User: How does a binder grip an exposed strand lined with arginines? The site presents backbone groups needing hydrogen bonds, positive charges and nearby nonpolar side chains. The target is a bacterial DUF5615 domain-containing protein, and the design is a 63-residue minibinder.

Target: MTPTARLLLDQGLPRSAAERLRAAGVDATHVAELGMWAALDEEILERARQSGQVVVTLDADFHALLAVAGASAPSVLRLRVERLNGDACAKLILDVLAGCGAELVAGAAATADLTRVRLRRLPLTDHGS

Starting binder: SREERRRIVDFIRREAWRIADFLRSLGIAHTLEIEQSMKTLATKITLEIPEDALRKLERILAQ

Predicted structure:
């Protein structure tokens, strides 16, 4: 049995993406549904860490925060896409989960666009050599 | 077939993750990055072990 990623979508994503993900059987919540529409990135990361969720965002800043903190959780999936509606966002997220969901449950910083997904295992380690 | 290619890639990706888990359990510094095409499933897996980490691993395995 493969554990399924539980998702927390930040303010940059359409609320309807969370609805469509839930219709597809994914435990997905949008920060607006928690009253967190104005939350700082750090607050979103902490909420997801405490709840065992994966953050989904358009913003590069979440990965940077993970790297600075040396964090092993939460996983963050960054979508490198422009102006997708809720249907298209949900479809992209579902495609990523189908391929790499186990890694997102285990702890990864991931980036996806419409053609490619890239994963780095957390914590993000500086190899100064 | 695409379904068979998916199974192969999933297996390879999982094995790479297991190798990284093993290195972590021994305290061996490393990075693991995976890049995969969504259309073709072409996959690049990069596991980097710095020289000092590799020397540490060598010492552990010599016991």
């Amino acid at each position: 049995m493969t554990p399924t990623a539980r998702l927390l979508l930040d303010q940059g994503l359409p609320r309807s993406a969370a609805e469509r993900l839930r219709a597809a059987g994914v435990d997905a919540t949008h920060v607006a549904e928690l009253g967190m529409w104005a939350a700082l990135d750090e607050e979103i990361l902490e909420r997801a860490r405490q709840s065992g969720q994966v953050v989904v965002t358009l913003d590069a800043d979440f990965h940077a925060l993970l790297a600075v903190a040396g964090a092993s959780a939460p996983s963050v999936l960054r979508l490198r896409v422009e102006r997708l509606n809720g249907d298209a966002c949900a479809k992209l997220i579902l495609d990523v989960l189908a391929g790499c969901g186990a890694e997102l449950v285990a702890g990864a910083a991931a980036t996806a666009d419409l053609t490619r997904v890239r994963l780095r295992r957390l914590p993000l380690t500086d190899h100064g050599s | 077939s695409r379904e068979e290619r998916r199974r192969i890639v999933d297996f390879i990706r999982r094995e790479a993750w297991r190798i990284a888990d093993f290195l972590r359990s021994l305290g061996i510094a490393h990075t693991l990055e995976i890049e995969q095409s969504m259309k073709t499933l072409a996959t690049k897996i990069t596991l980097e072990i710095p020289e000092d980490a590799l020397r540490k691993l060598e010492r552990i395995l010599a016991q």

Model: The binder lays its own strand alongside, pairing L32, I34 and Q36 with the backbone of target R121, L119 and V117. Acidic side chains meet the arginines, and a binder helix lies against target E103 and R121. All structures and binding changes here come from computer prediction, not laboratory measurement.

User: What does the substitution L32E do?

Model: Computed binding goes down sharply. Leucine rests against target R121, whereas the glutamate candidate has no reliable placement. Opposite charge alone seems a poor replacement for nonpolar contact with that arginine.

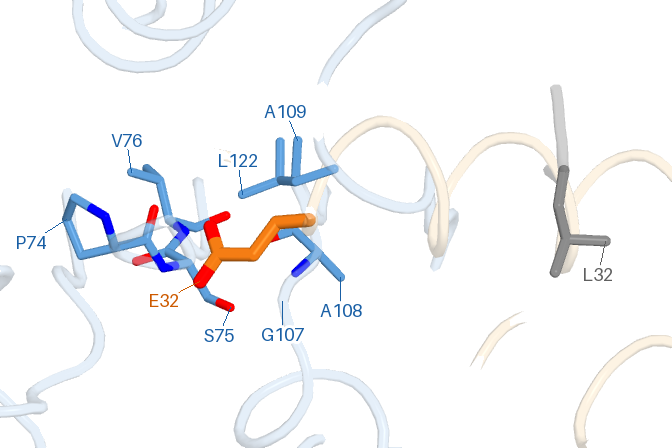
L32E overlaid on the starting pose, with the old side chain gray, the new one orange and target residues, including V76, A108 and L122, blue. Here and below, any dashes link polar atoms that lie close in one sampled model; the text goes by what most predictions agree on, which may be fewer bonds.

User: And R6K, in the first helix?

Model: It sends computed binding up. Arginine only grazes target G99, while lysine hydrogen-bonds to the backbone of target A98. That may explain the gain, although binder R24 stops packing against target R121. This candidate becomes the current lead.

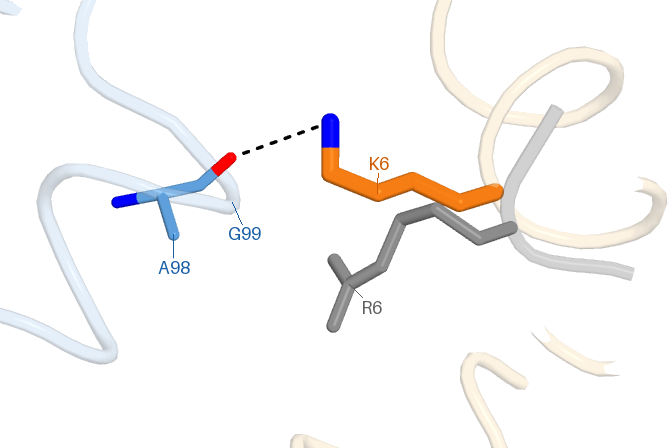
R6K beside target A98 and G99.

User: What about R24P, further along that helix?

Model: Computed binding goes down. Proline removes a positive charge near target R121, but also loses the hydrogen bond to the backbone of target L122. It may strain the helix too.

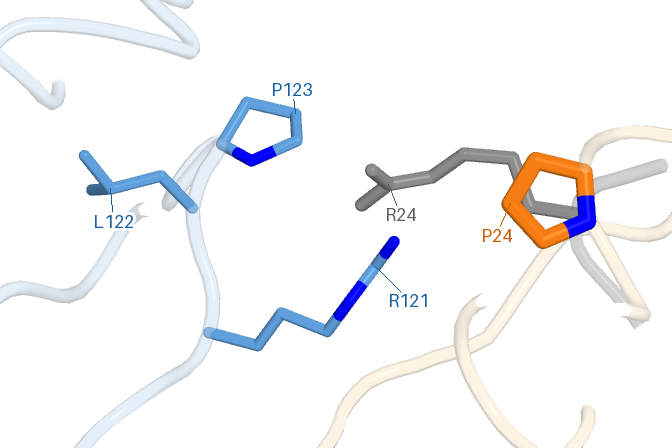
R24P with target R121, L122 and P123.

User: How does L32Q+S37W fare in the strand?

Model: Computed binding drops steeply, and no dependable pose emerges. The leucine against target R121 turns polar, and a serine skimming target T115 and R116 becomes bulky. L32E makes position 32 a suspect, but neither substitution is isolated.

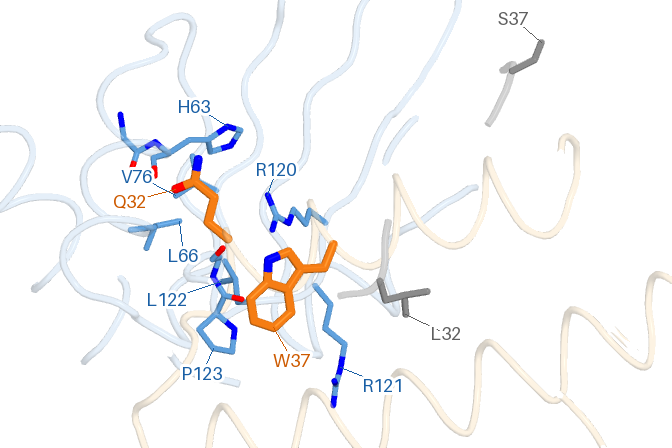
L32Q+S37W overlaid on the current lead's pose, with target F62, H63, R120 and R121.

User: What happens with I34T?

Model: Computed binding falls. Threonine keeps the backbone pairing with target L119 but loses isoleucine's packing against it. Both are branched residues suited to strands, so the missing nonpolar surface is the likely cause.

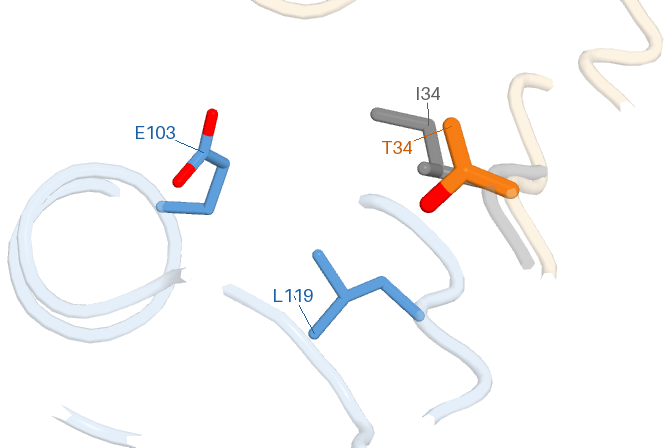
I34T near target E103 and L119.

User: And Q36M+S37L?

Model: With this pair, computed binding goes up. M36 keeps the backbone pairing with target V117 and reaches target G99, while L37 settles against target R116. Binder M38 loses contact with target L92. Added nonpolar contact plausibly helps, though the credit cannot be divided. Both substitutions join K6 in the current lead.

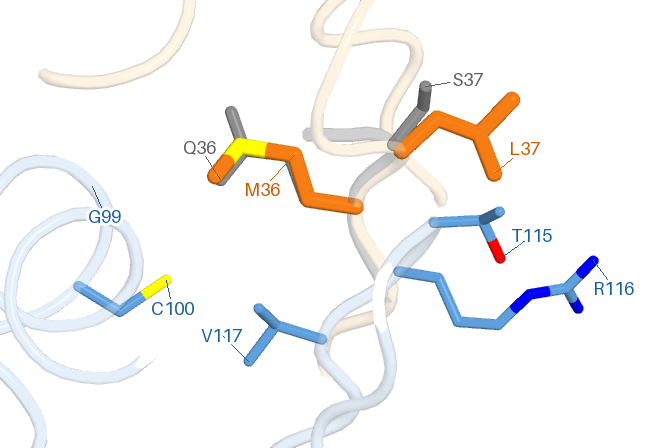
Q36M+S37L with target G99, R116 and V117.

User: What does E35A do, midway along the strand?

Model: It brings computed binding far down. Glutamate forms salt bridges with target R116 and R118, which alanine cannot make. Their loss may matter in this lead, but without a trustworthy pose the cause is uncertain.

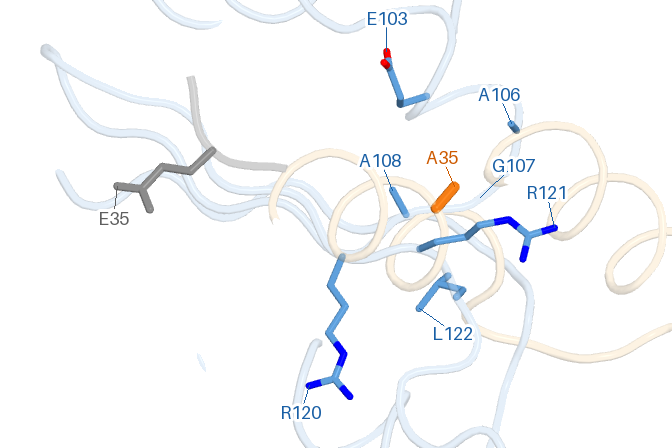
E35A overlaid on the current lead's pose, with target E103, R120 and R121.

User: How about R24Y+L32Q?

Model: Computed binding goes down heavily, with no reliable placement. The pair replaces both the arginine bonded to target L122 and the leucine against target R121. This fits a preference for leucine at 32, though the tyrosine may contribute.

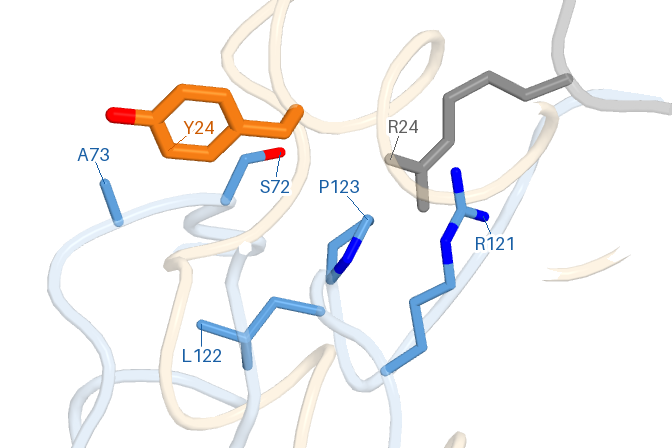
R24Y overlaid on the current lead's pose, with target R121, L122 and P123.

User: And E33S+E35Y?

Model: There is a large fall in computed binding, and the pose is unresolved. In the current lead, E33 lies against target R118, and E35 bridges target R116 and R118. Removing both acids probably leaves the strand poorly matched to this positive surface.

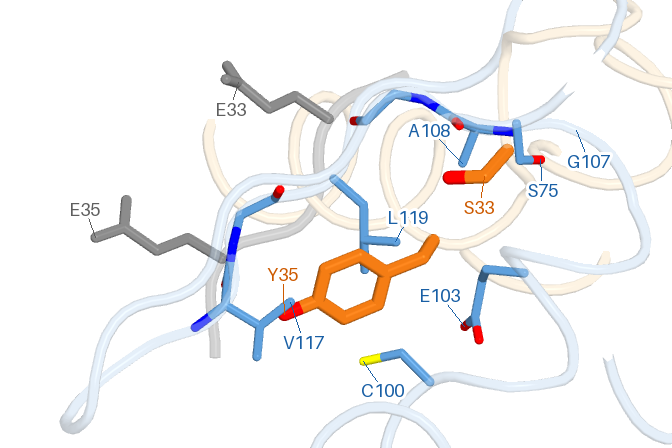
E33S+E35Y overlaid on the current lead's pose, with target V117, R118 and L119.

User: What comes of H30Y+L37Q?

Model: Computed binding goes down. In the loop before the strand, tyrosine loses histidine's hydrogen bond to target R121, while Q37 gives up packing on target R116. Binder A20 and L32 also lose contacts with R121, so the cost may be spread over both ends of the strand.

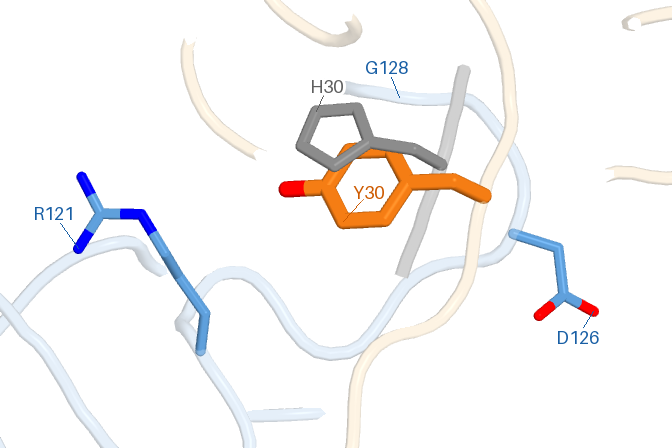
H30Y with target R121, D126 and G128.

User: What about R13H+E35G?

Model: This candidate's computed binding is lower. In the helix, histidine loses arginine's salt bridge to target E103 and its hydrogen bond to the backbone of target G99. Glycine forfeits the bridges to target R116 and R118, and binder L32 disengages from target R121. Either substitution could be responsible.

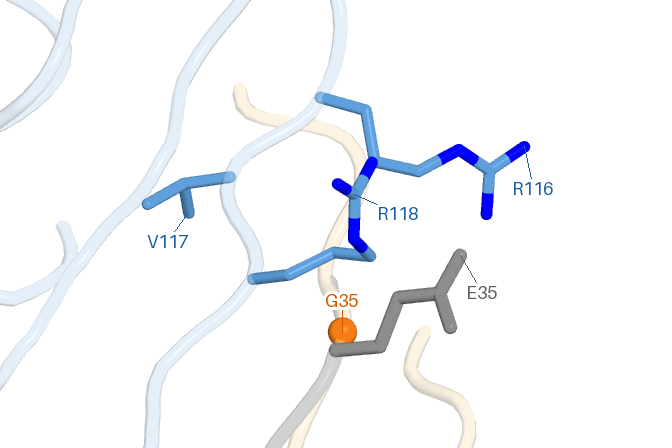
E35G opposite target R116, V117 and R118.

User: What does W17F do in the helix?

Model: Computed binding stays about level. The smaller ring still touches target E103, A106 and R121, and adds A108. Binder L32 loses its R121 contacts, while binder R24 and E35 gain packing, perhaps in compensation. The current lead keeps W17.

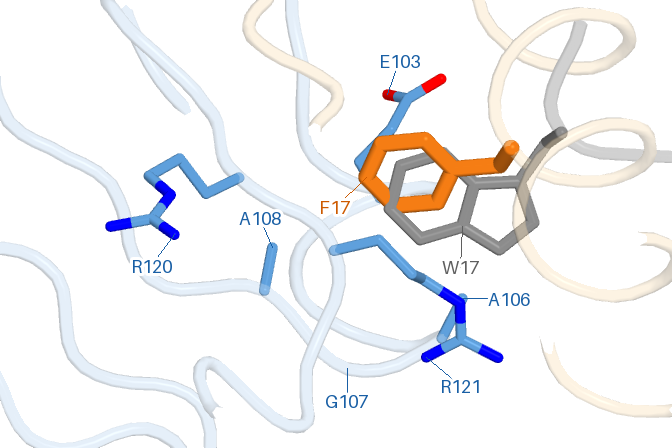
W17F among target E103, A106, A108 and R121.

User: And M36Q+M38I?

Model: Computed binding goes a long way down, leaving no credible pose. M36 touches target G99, and M38, in the loop after the strand, lies against target D95, T115, R116 and V117. Earlier leads dock with Q36, so suspicion falls on the branched isoleucine, though it is not tested alone.

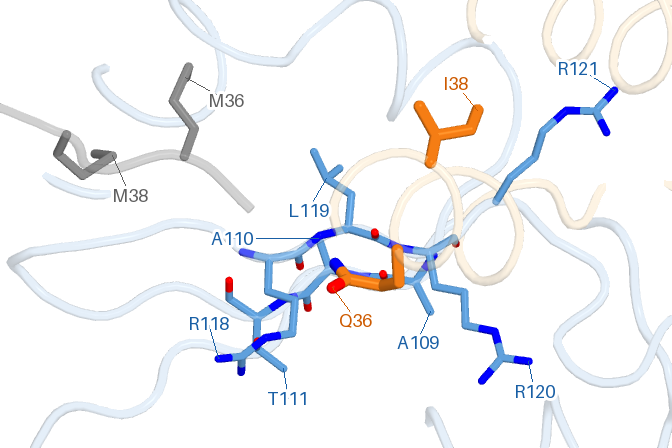
M36Q+M38I overlaid on the current lead's pose, with target R118, L119 and R120.

User: How does W17S compare?

Model: Computed binding hardly moves. The ring's packing on target E103, A106 and R121 disappears, but serine's backbone hydrogen-bonds to R121, and binder I34 picks up contact with E103. A large ring appears dispensable here. The current lead is unchanged.

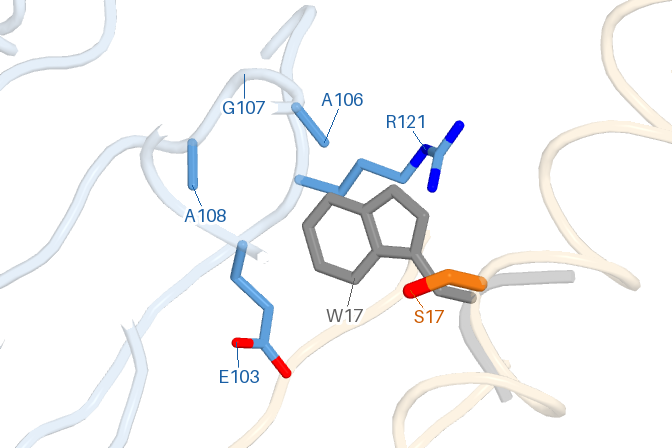
W17S with target E103, A106 and R121.

User: What happens with M38W?

Model: Computed binding goes up. Tryptophan keeps methionine's contacts, including the backbone pairing with target T115. It also reaches target L92, V96 and L114 and hydrogen-bonds to the backbone of target D113. The broad ring seems to cover this nonpolar patch more fully, although binder M36 loses contact with target G99. W38 enters the current lead.

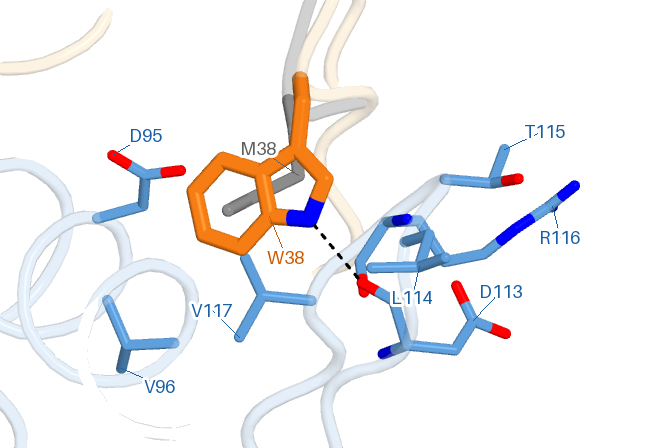
M38W with target D95, V96, D113, L114 and T115.

User: And E35S on that background?

Model: Computed binding holds roughly steady, even though serine loses the salt bridges to target R116 and R118. The contacts do not explain the contrast with E35A. Perhaps W38 makes the bridges less necessary, or serine suits the strand better than alanine. E35 stays.

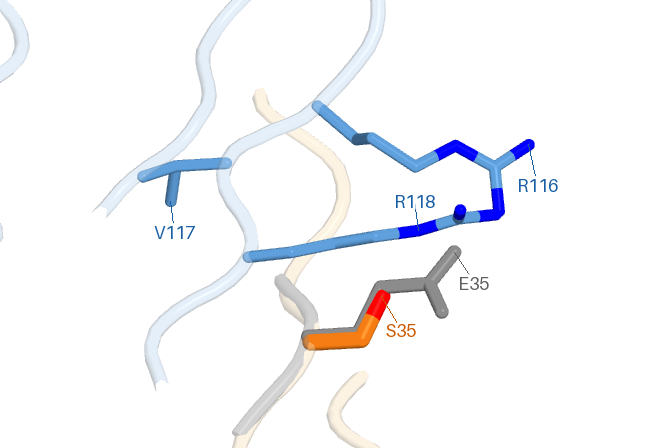
E35S beside target R116, V117 and R118.

User: What about A29N+H30Y, in the loop?

Model: Together they take computed binding down. Asparagine loses alanine's contact with target H127, and position 30 trades its hydrogen bond to target R121 for a backbone bond to target T125. Binder A20 also leaves R121. Both candidates containing H30Y fare worse, which suggests a preference for histidine without isolating it.

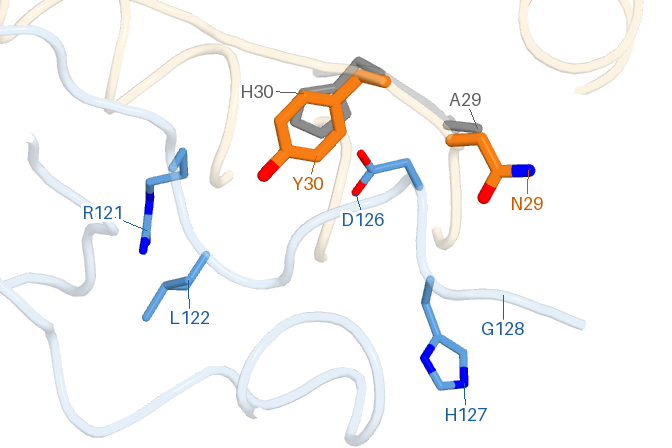
A29N+H30Y with target R121, D126 and H127.

User: Which design comes out best overall?

Model: The one carrying R6K+Q36M+S37L+M38W. Its computed binding is far above the start's, and its interface is confidently predicted.

Final binder: SREERKRIVDFIRREAWRIADFLRSLGIAHTLEIEMLWKTLATKITLEIPEDALRKLERILAQ

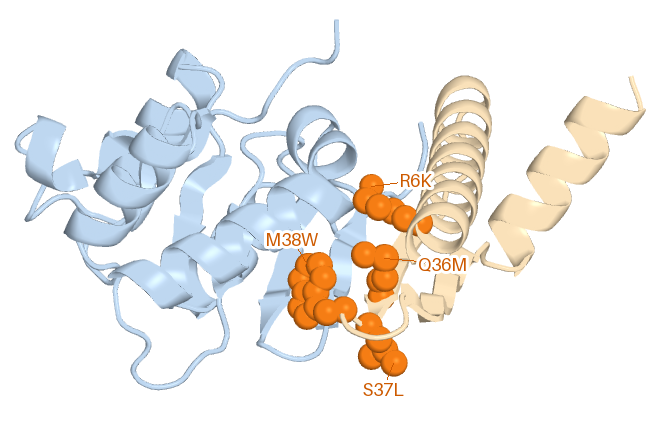
The final complex, with the target pale blue, the binder pale orange and the side chains changed by R6K+Q36M+S37L+M38W as orange spheres.

User: So what does this target want from a binder?

Model: The predictions favor a paired strand backed by nonpolar side chains: leucine at binder position 32 against target R121, isoleucine at 34 against target L119, and methionine with leucine at 36 and 37. Just beyond it, they favor tryptophan at 38 over target L92, V96 and L114.

Glutamates at 33 and 35 complement target R116 and R118, although serine at 35 is tolerated alongside W38. In the binder helix, lysine is preferred to arginine at 6, and position 17 accepts phenylalanine or serine. Keeping binder R13 and H30 looks prudent, on evidence from paired substitutions only.

The predictions argue against polar replacements at 32 or 34, proline at 24, alanine at 35, and removing both strand glutamates together.